The target was a thioesterase superfamily protein from Candidatus Jorgensenbacteria.

Target sequence: MKVVVDGSDIDEYCHKNYKAYPRLFEPAQDAFMNERGIGFAAIEQLFGLRSPVKLMEVAYHQELREGDEVEITTEVSVGNTSITYYQAATKDGVVAAEMKLVVVLTTSEGPARIPDEIRAKLK

Starting antibody Fv, with the heavy chain (HC) and light chain (LC) each numbered sequentially: VH: QVQLVQSGAEVKKPGASVKVSCKASGYPFNLRNMHWVRQAPGQRLEWMGWIYAGNGVTRYSQKFQDRVTITRDTSTTTAYMELSSLRSEDTAVYYCALDPLVFIEEDTMIWGQGTMVTVSS VL: DIVMTQSPDSLAVSLGERATINCKSSQSLFNSVNGKNELAWYQQKPGQPPNLLIYWASTRASGVPDRFSGSGSGTDFTLTISSLQAEDVAVYYCHQYLNGIWTFGGGTKVEIK

Nothing here was measured experimentally; all structures and binding effects are computational predictions.

## Trial 1: HC L31R

With HC L31R, the modelled interface deteriorated sharply. The original leucine, in CDR-H1, lay against target strand residues T73, E75, Y86, Q87 and A88, whereas the arginine variant could not be placed reliably on the target. Nearby E75 might make a positive charge look attractive, but this patch probably could not accommodate such a long, charged side chain. The starting design remained the current lead.

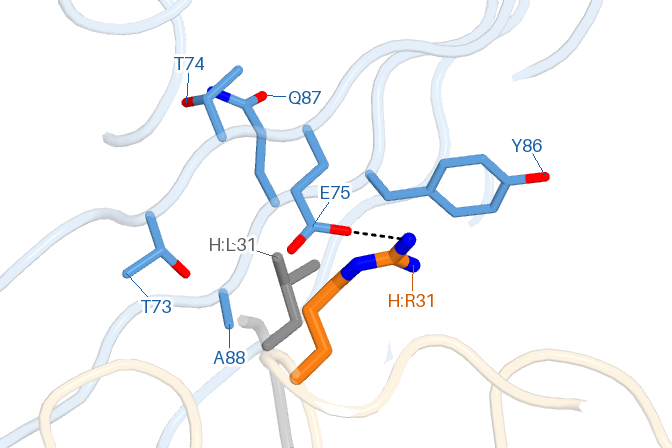
HC L31R beside target T73, E75, Y86, Q87 and A88, with the old side chain in gray, the new one in orange and the target in blue. Only one of the repeated predictions is pictured each time, with dashes for its possible hydrogen bonds; the discussion ignores those that don't recur across predictions.

## Trial 2: HC D99K

The predicted effect of HC D99K was positive, and it was carried forward. Neither aspartate nor lysine held a consistent target contact at this CDR-H3 position. Elsewhere, HC N33 gained a hydrogen bond to the target G93 backbone, while HC W50 and V57 settled against target V94 and G93, respectively.

Hydrogen bonds from HC N55 to target E71 and from LC N99 to target Q62 disappeared, as did the contact of HC L31 with target E75. The charge reversal probably acted indirectly, perhaps by altering how the loops sat.

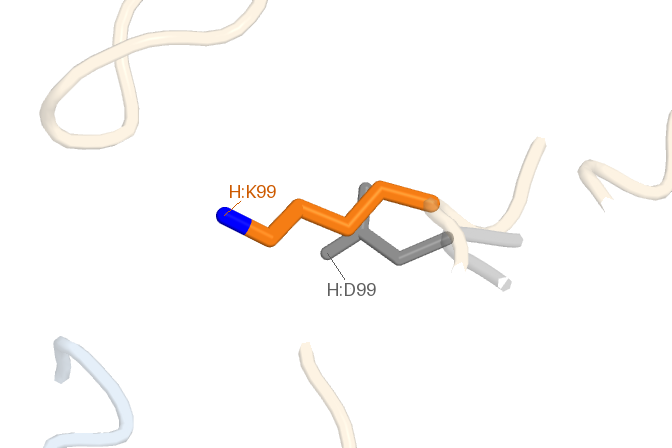
HC D99K, with no target residue near enough to be drawn.

## Trial 3: HC P28H

HC P28H improved the modelled interface and joined the current lead. Proline in CDR-H1 had rested against target E75 and Y86. Histidine kept the Y86 contact and formed a hydrogen bond to E75, although the HC N30 backbone lost its own bond to that glutamate. An imidazole can pack as a ring while also donating to a carboxylate, which plausibly suited these neighbours.

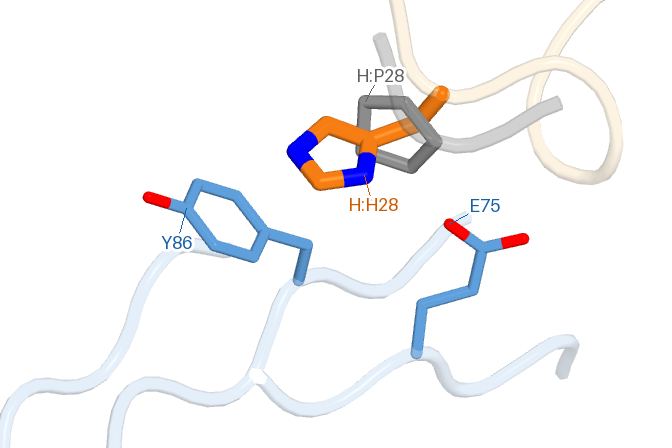
HC P28H next to target E75 and Y86.

## Trial 4: HC Y52H

HC Y52H had a strongly negative predicted effect and was dropped. The CDR-H2 tyrosine had hydrogen-bonded to target T73 and covered T73, T90, G93 and V95. Histidine retained only the T90 contact, and a new hydrogen bond from HC N55 to target T90 did not compensate. The smaller ring apparently lacked the reach to span this surface.

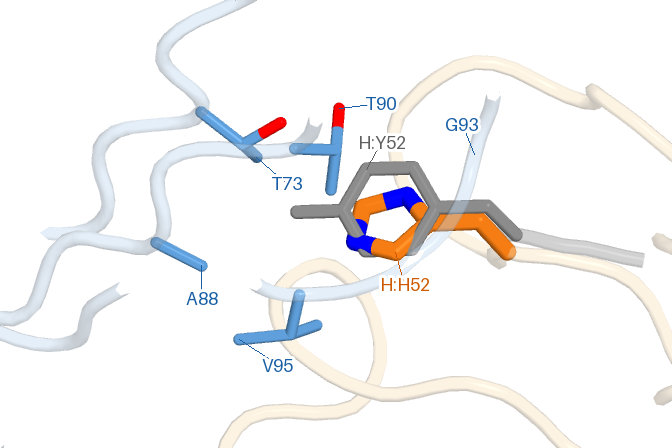
HC Y52H among target T73, A88, T90, G93 and V95.

## Trial 5: HC L31V/V102A

The modelled interface deteriorated with HC L31V/V102A, so neither substitution was kept. Valine at HC 31 still touched target T73 and Q87 but no longer reached Y86 or A88. In CDR-H3, HC 102 exchanged its contact with target H61 for a backbone hydrogen bond to target E98, and the HC N30 backbone regained its bond to target E75. Shortening the leucine was a plausible cause, although the pairing left that unproven.

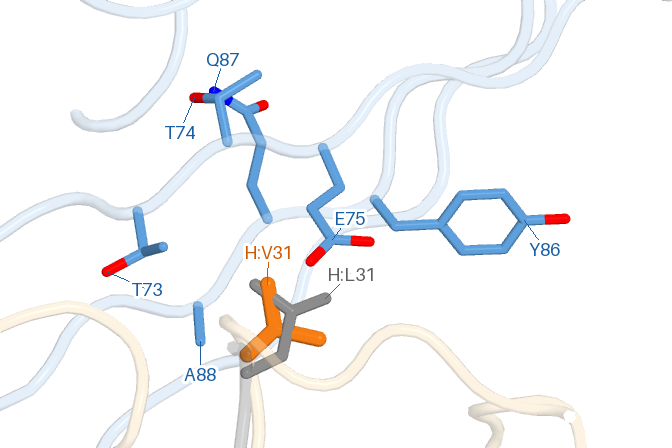
HC L31V facing target T73, E75, Y86, Q87 and A88.

## Trial 6: LC N31S/V33S

For LC N31S/V33S, the predicted effect was negative, and the current lead stood. Both positions belong to CDR-L1. Serine at LC 31 preserved the hydrogen bond to the target H61 backbone. LC V33 had lain along target Y60, H61, Q62 and E63; its replacement packed against H61 and Q62 and hydrogen-bonded to the E63 backbone. That polar bond may have been a poor trade for valine's nonpolar surface, but neither substitution was tested alone.

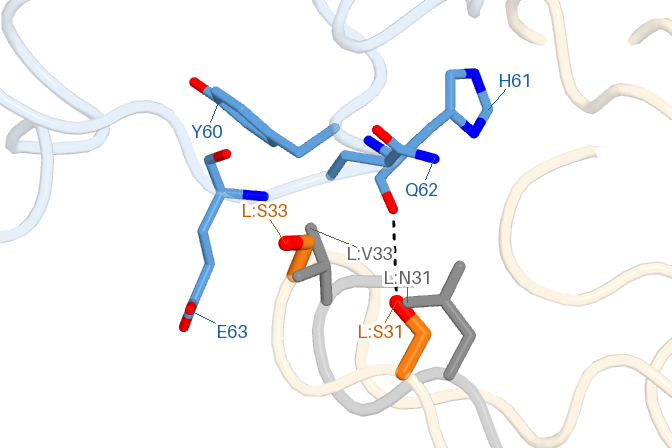
LC N31S/V33S alongside target Y60, H61, Q62 and E63.

## Trial 7: HC N55Q/F103M

HC N55Q/F103M left the modelled interface about as good as before and was not adopted. Glutamine in CDR-H2 touched target E71 just as asparagine had. In CDR-H3, methionine kept phenylalanine's contacts with target A59 and E98 but gave up M99 and K100, while HC V57 came away from target G93. A flexible hydrophobic residue seemed tolerable at HC 103, unless the two substitutions offset each other.

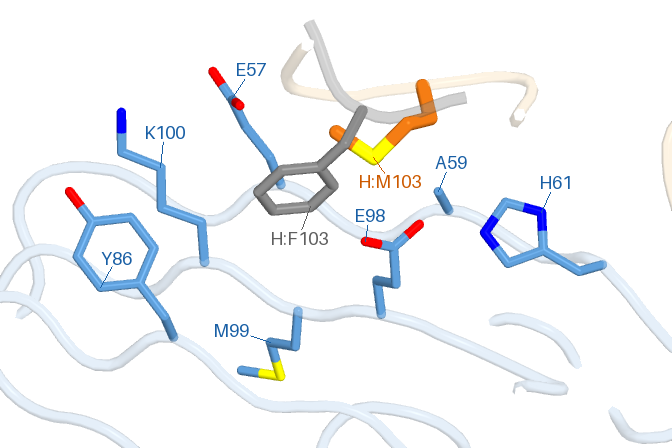
HC F103M near target E57, A59, E98, M99 and K100.

## Trial 8: HC L31N/Y52S

Combining HC L31N/Y52S made the modelled interface deteriorate, and both were discarded. Asparagine hydrogen-bonded to target T73 and the Y86 backbone while staying against Q87 and A88. Serine, however, only grazed target T73, leaving the tyrosine's patch largely uncovered.

The HC F29 and N30 backbones gained bonds to target E75, HC W50 traded target V94 for D92, and HC V57 lost target G93. The new hydrogen bonds apparently did not repay the lost packing, perhaps because polar groups must shed water to form them.

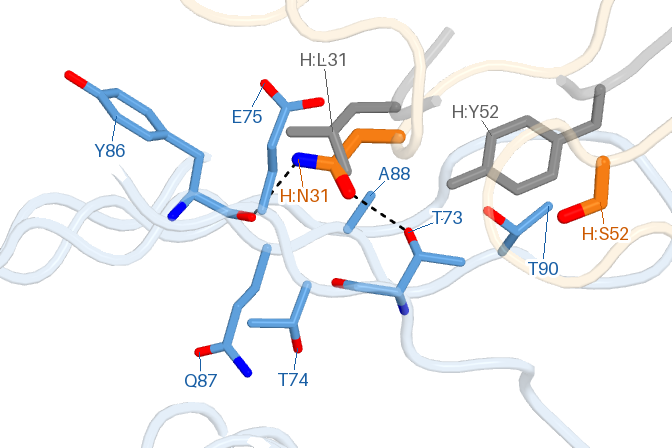
HC L31N/Y52S with target T73, E75, Y86, Q87, A88 and T90.

## Trial 9: HC F103Y

The predicted effect of HC F103Y was neutral, so phenylalanine stayed. It had contacted target A59, E98, M99 and K100, whereas tyrosine merely brushed E57 and Y86. HC L101 also lost touch with target H61. The contacts did not explain why this cost so little, though the result suggested that the exact packing at HC 103 was not critical.

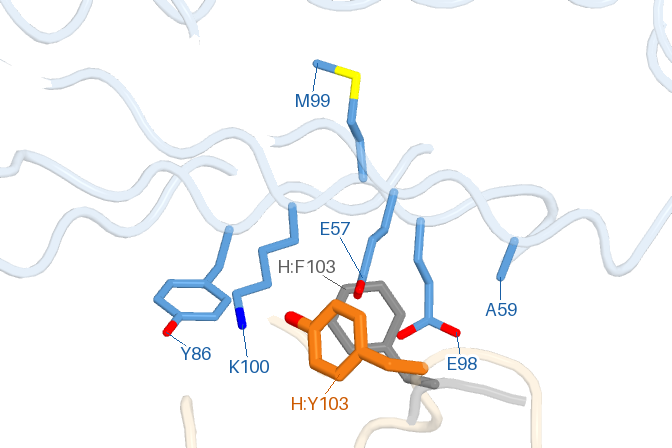
HC F103Y amid target E57, A59, Y86, E98, M99 and K100.

## Trial 10: HC Y52N

HC Y52N produced a negative predicted effect and was set aside. Asparagine made only marginal contact with target T90, losing the tyrosine's hydrogen bond to T73 and its broad packing. HC V57 again separated from target G93. As with histidine and serine, a shorter polar side chain seemed unable to stand in for the phenol ring. Why histidine fared worse still was unclear from the contacts.

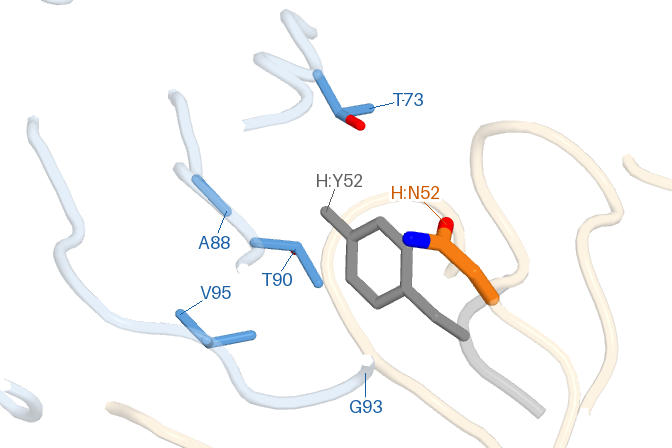
HC Y52N opposite target T73, A88, T90, G93 and V95.

## Trial 11: HC V102R/LC G100N

The modelled interface improved with HC V102R/LC G100N, and both substitutions entered the current lead. Valine had packed against target H61, while arginine only skimmed A59, H61 and E98. In CDR-L3, asparagine came lightly against target V94, where glycine had made no lasting contact. These faint contacts did not account for the gain. No salt bridge from the arginine appeared, and neither substitution could be credited individually.

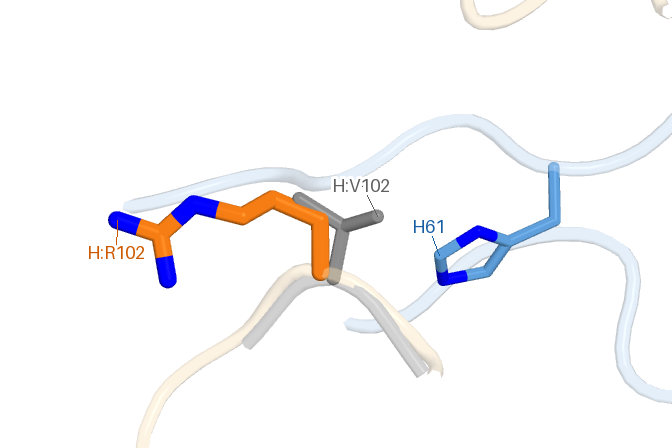
HC V102R beside target H61.

## Trial 12: HC L101P/M109I

HC L101P/M109I was negative in its predicted effect and was not retained. Both sites lie in CDR-H3. Leucine had bridged target H61, V95 and E98, but proline scarcely reached E98; HC 109 had no regular target contact as either residue.

HC R32 gained a salt bridge to target E98, and HC H28 and L31 packed against target E75. However, HC H28 lost its hydrogen bond to E75, and HC N33 lost one to the target V95 backbone. Proline may have both removed useful packing and constrained the loop, though a contribution from M109I could not be excluded.

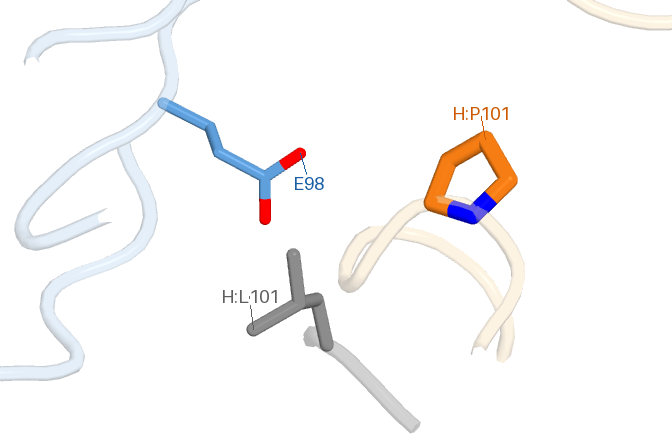
HC L101P near target E98, with the old binder superimposed on the new pose.

## Trial 13: HC H28N/R102V

Under HC H28N/R102V, the modelled interface deteriorated, leaving the current lead in place. Asparagine touched target E75 but lacked histidine's hydrogen bond to it and the contact with Y86. The restored valine sat against target A59 and H61.

HC L31 and I104 picked up contacts with target E75 and E98, respectively, while HC N30 lost its E75 packing and HC N33 its bond to the target V95 backbone. A cost from removing histidine would fit trial 3, but the reversion might also have mattered.

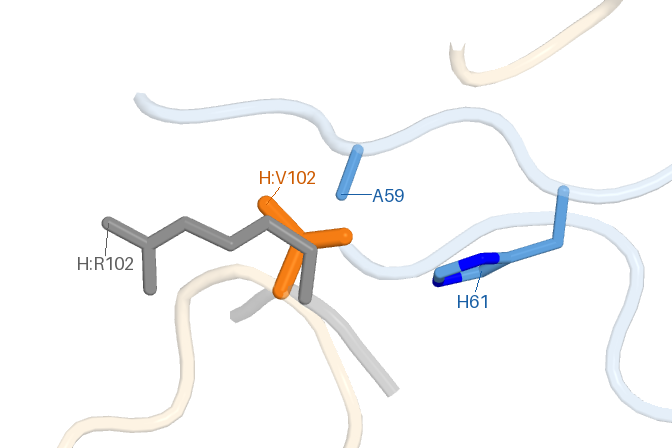
HC R102V next to target A59 and H61.

## Trial 14: HC L31Y/F103G

The predicted effect of HC L31Y/F103G was severely negative, and the pair was rejected. No dependable bound arrangement emerged. Previously, leucine had fitted against target T73, Y86, Q87 and A88, and phenylalanine against E57, E98, M99 and K100. Tyrosine may have crowded the first patch, echoing arginine in trial 1, while glycine removed a side chain and possibly loosened CDR-H3. Their shares could not be separated.

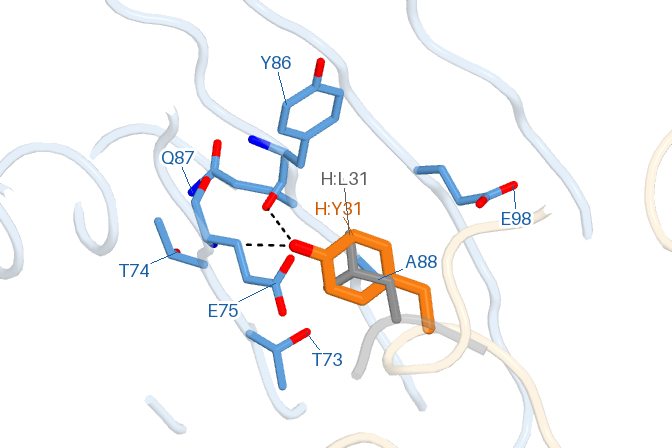
HC L31Y with target T73, E75, Y86, Q87, A88 and E98.

## Trial 15: LC G35Q

LC G35Q made no appreciable predicted difference and was not carried forward. Neither glycine nor glutamine engaged the target consistently from this CDR-L1 position, which probably explained the tolerance. HC L31 gained a contact with target E75, and HC I104 with target E98, without evident benefit.

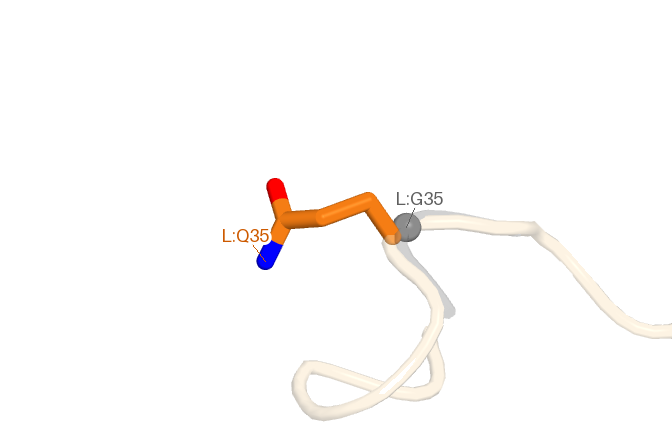
LC G35Q, with no target residue close enough to show.

## Trial 16: HC R102A

With HC R102A, the modelled interface held level, and the current lead kept its arginine. Alanine preserved the glancing contacts with target A59 and H61 and lost the one with E98. Arginine's charge and length therefore seemed dispensable. The gain in trial 11 may instead have come from removing valine, from LC G100N, or from both.

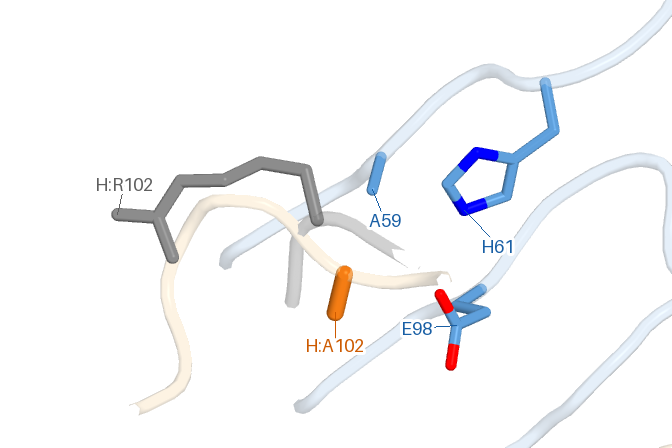
HC R102A beside target A59, H61 and E98.

## The final design and what the target favors

The best design came from trial 11 and carried HC P28H/D99K/V102R with LC G100N. Its modelled interface was greatly improved over the start, although confidence in that interface was only moderate.

Final sequences: VH: QVQLVQSGAEVKKPGASVKVSCKASGYHFNLRNMHWVRQAPGQRLEWMGWIYAGNGVTRYSQKFQDRVTITRDTSTTTAYMELSSLRSEDTAVYYCALKPLRFIEEDTMIWGQGTMVTVSS VL: DIVMTQSPDSLAVSLGERATINCKSSQSLFNSVNGKNELAWYQQKPGQPPNLLIYWASTRASGVPDRFSGSGSGTDFTLTISSLQAEDVAVYYCHQYLNNIWTFGGGTKVEIK

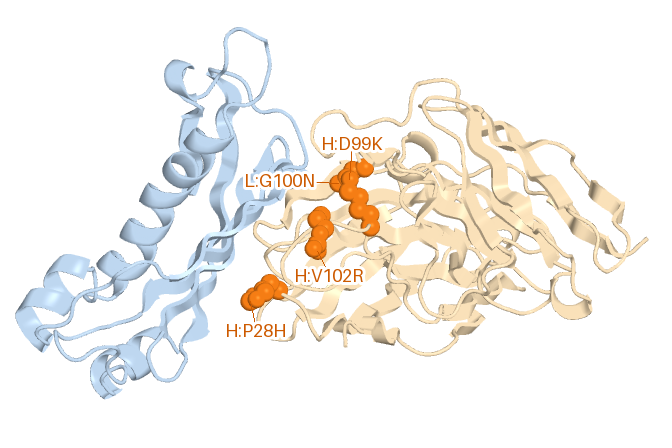
The whole final complex, with the target in pale blue, the binder in pale orange and the side chains that differ from the start as orange spheres.

The predictions favored a heavy chain fitted closely to the target's strands. HC 31 did best with leucine, a medium-sized hydrophobic side chain, against target T73, Y86, Q87 and A88. HC 52 favored tyrosine, which hydrogen-bonded to target T73 while covering T90, G93 and V95. At HC 28, histidine combined a hydrogen bond to target E75 with packing against Y86.

Paired substitutions more tentatively supported hydrophobic residues at HC L101, over target H61, V95 and E98, and at LC V33, along target Y60 to E63. Asparagines at HC 30, 33 and 55 and LC 31 supplied further hydrogen bonds. Lysine was preferred to aspartate at HC 99 despite having no steady contact. HC 102 accepted arginine or alanine, and HC 103 tolerated phenylalanine, tyrosine and apparently methionine.

The predictions argued against arginine at HC 31 and shorter polar residues at HC 52. With less certainty, they also disfavored other changes in size or polarity at HC 31, proline at HC 101, glycine at HC 103 and serine at LC 33. Overall, they favored adding a hydrogen bond where the surrounding packing survived, rather than giving up packing to make one.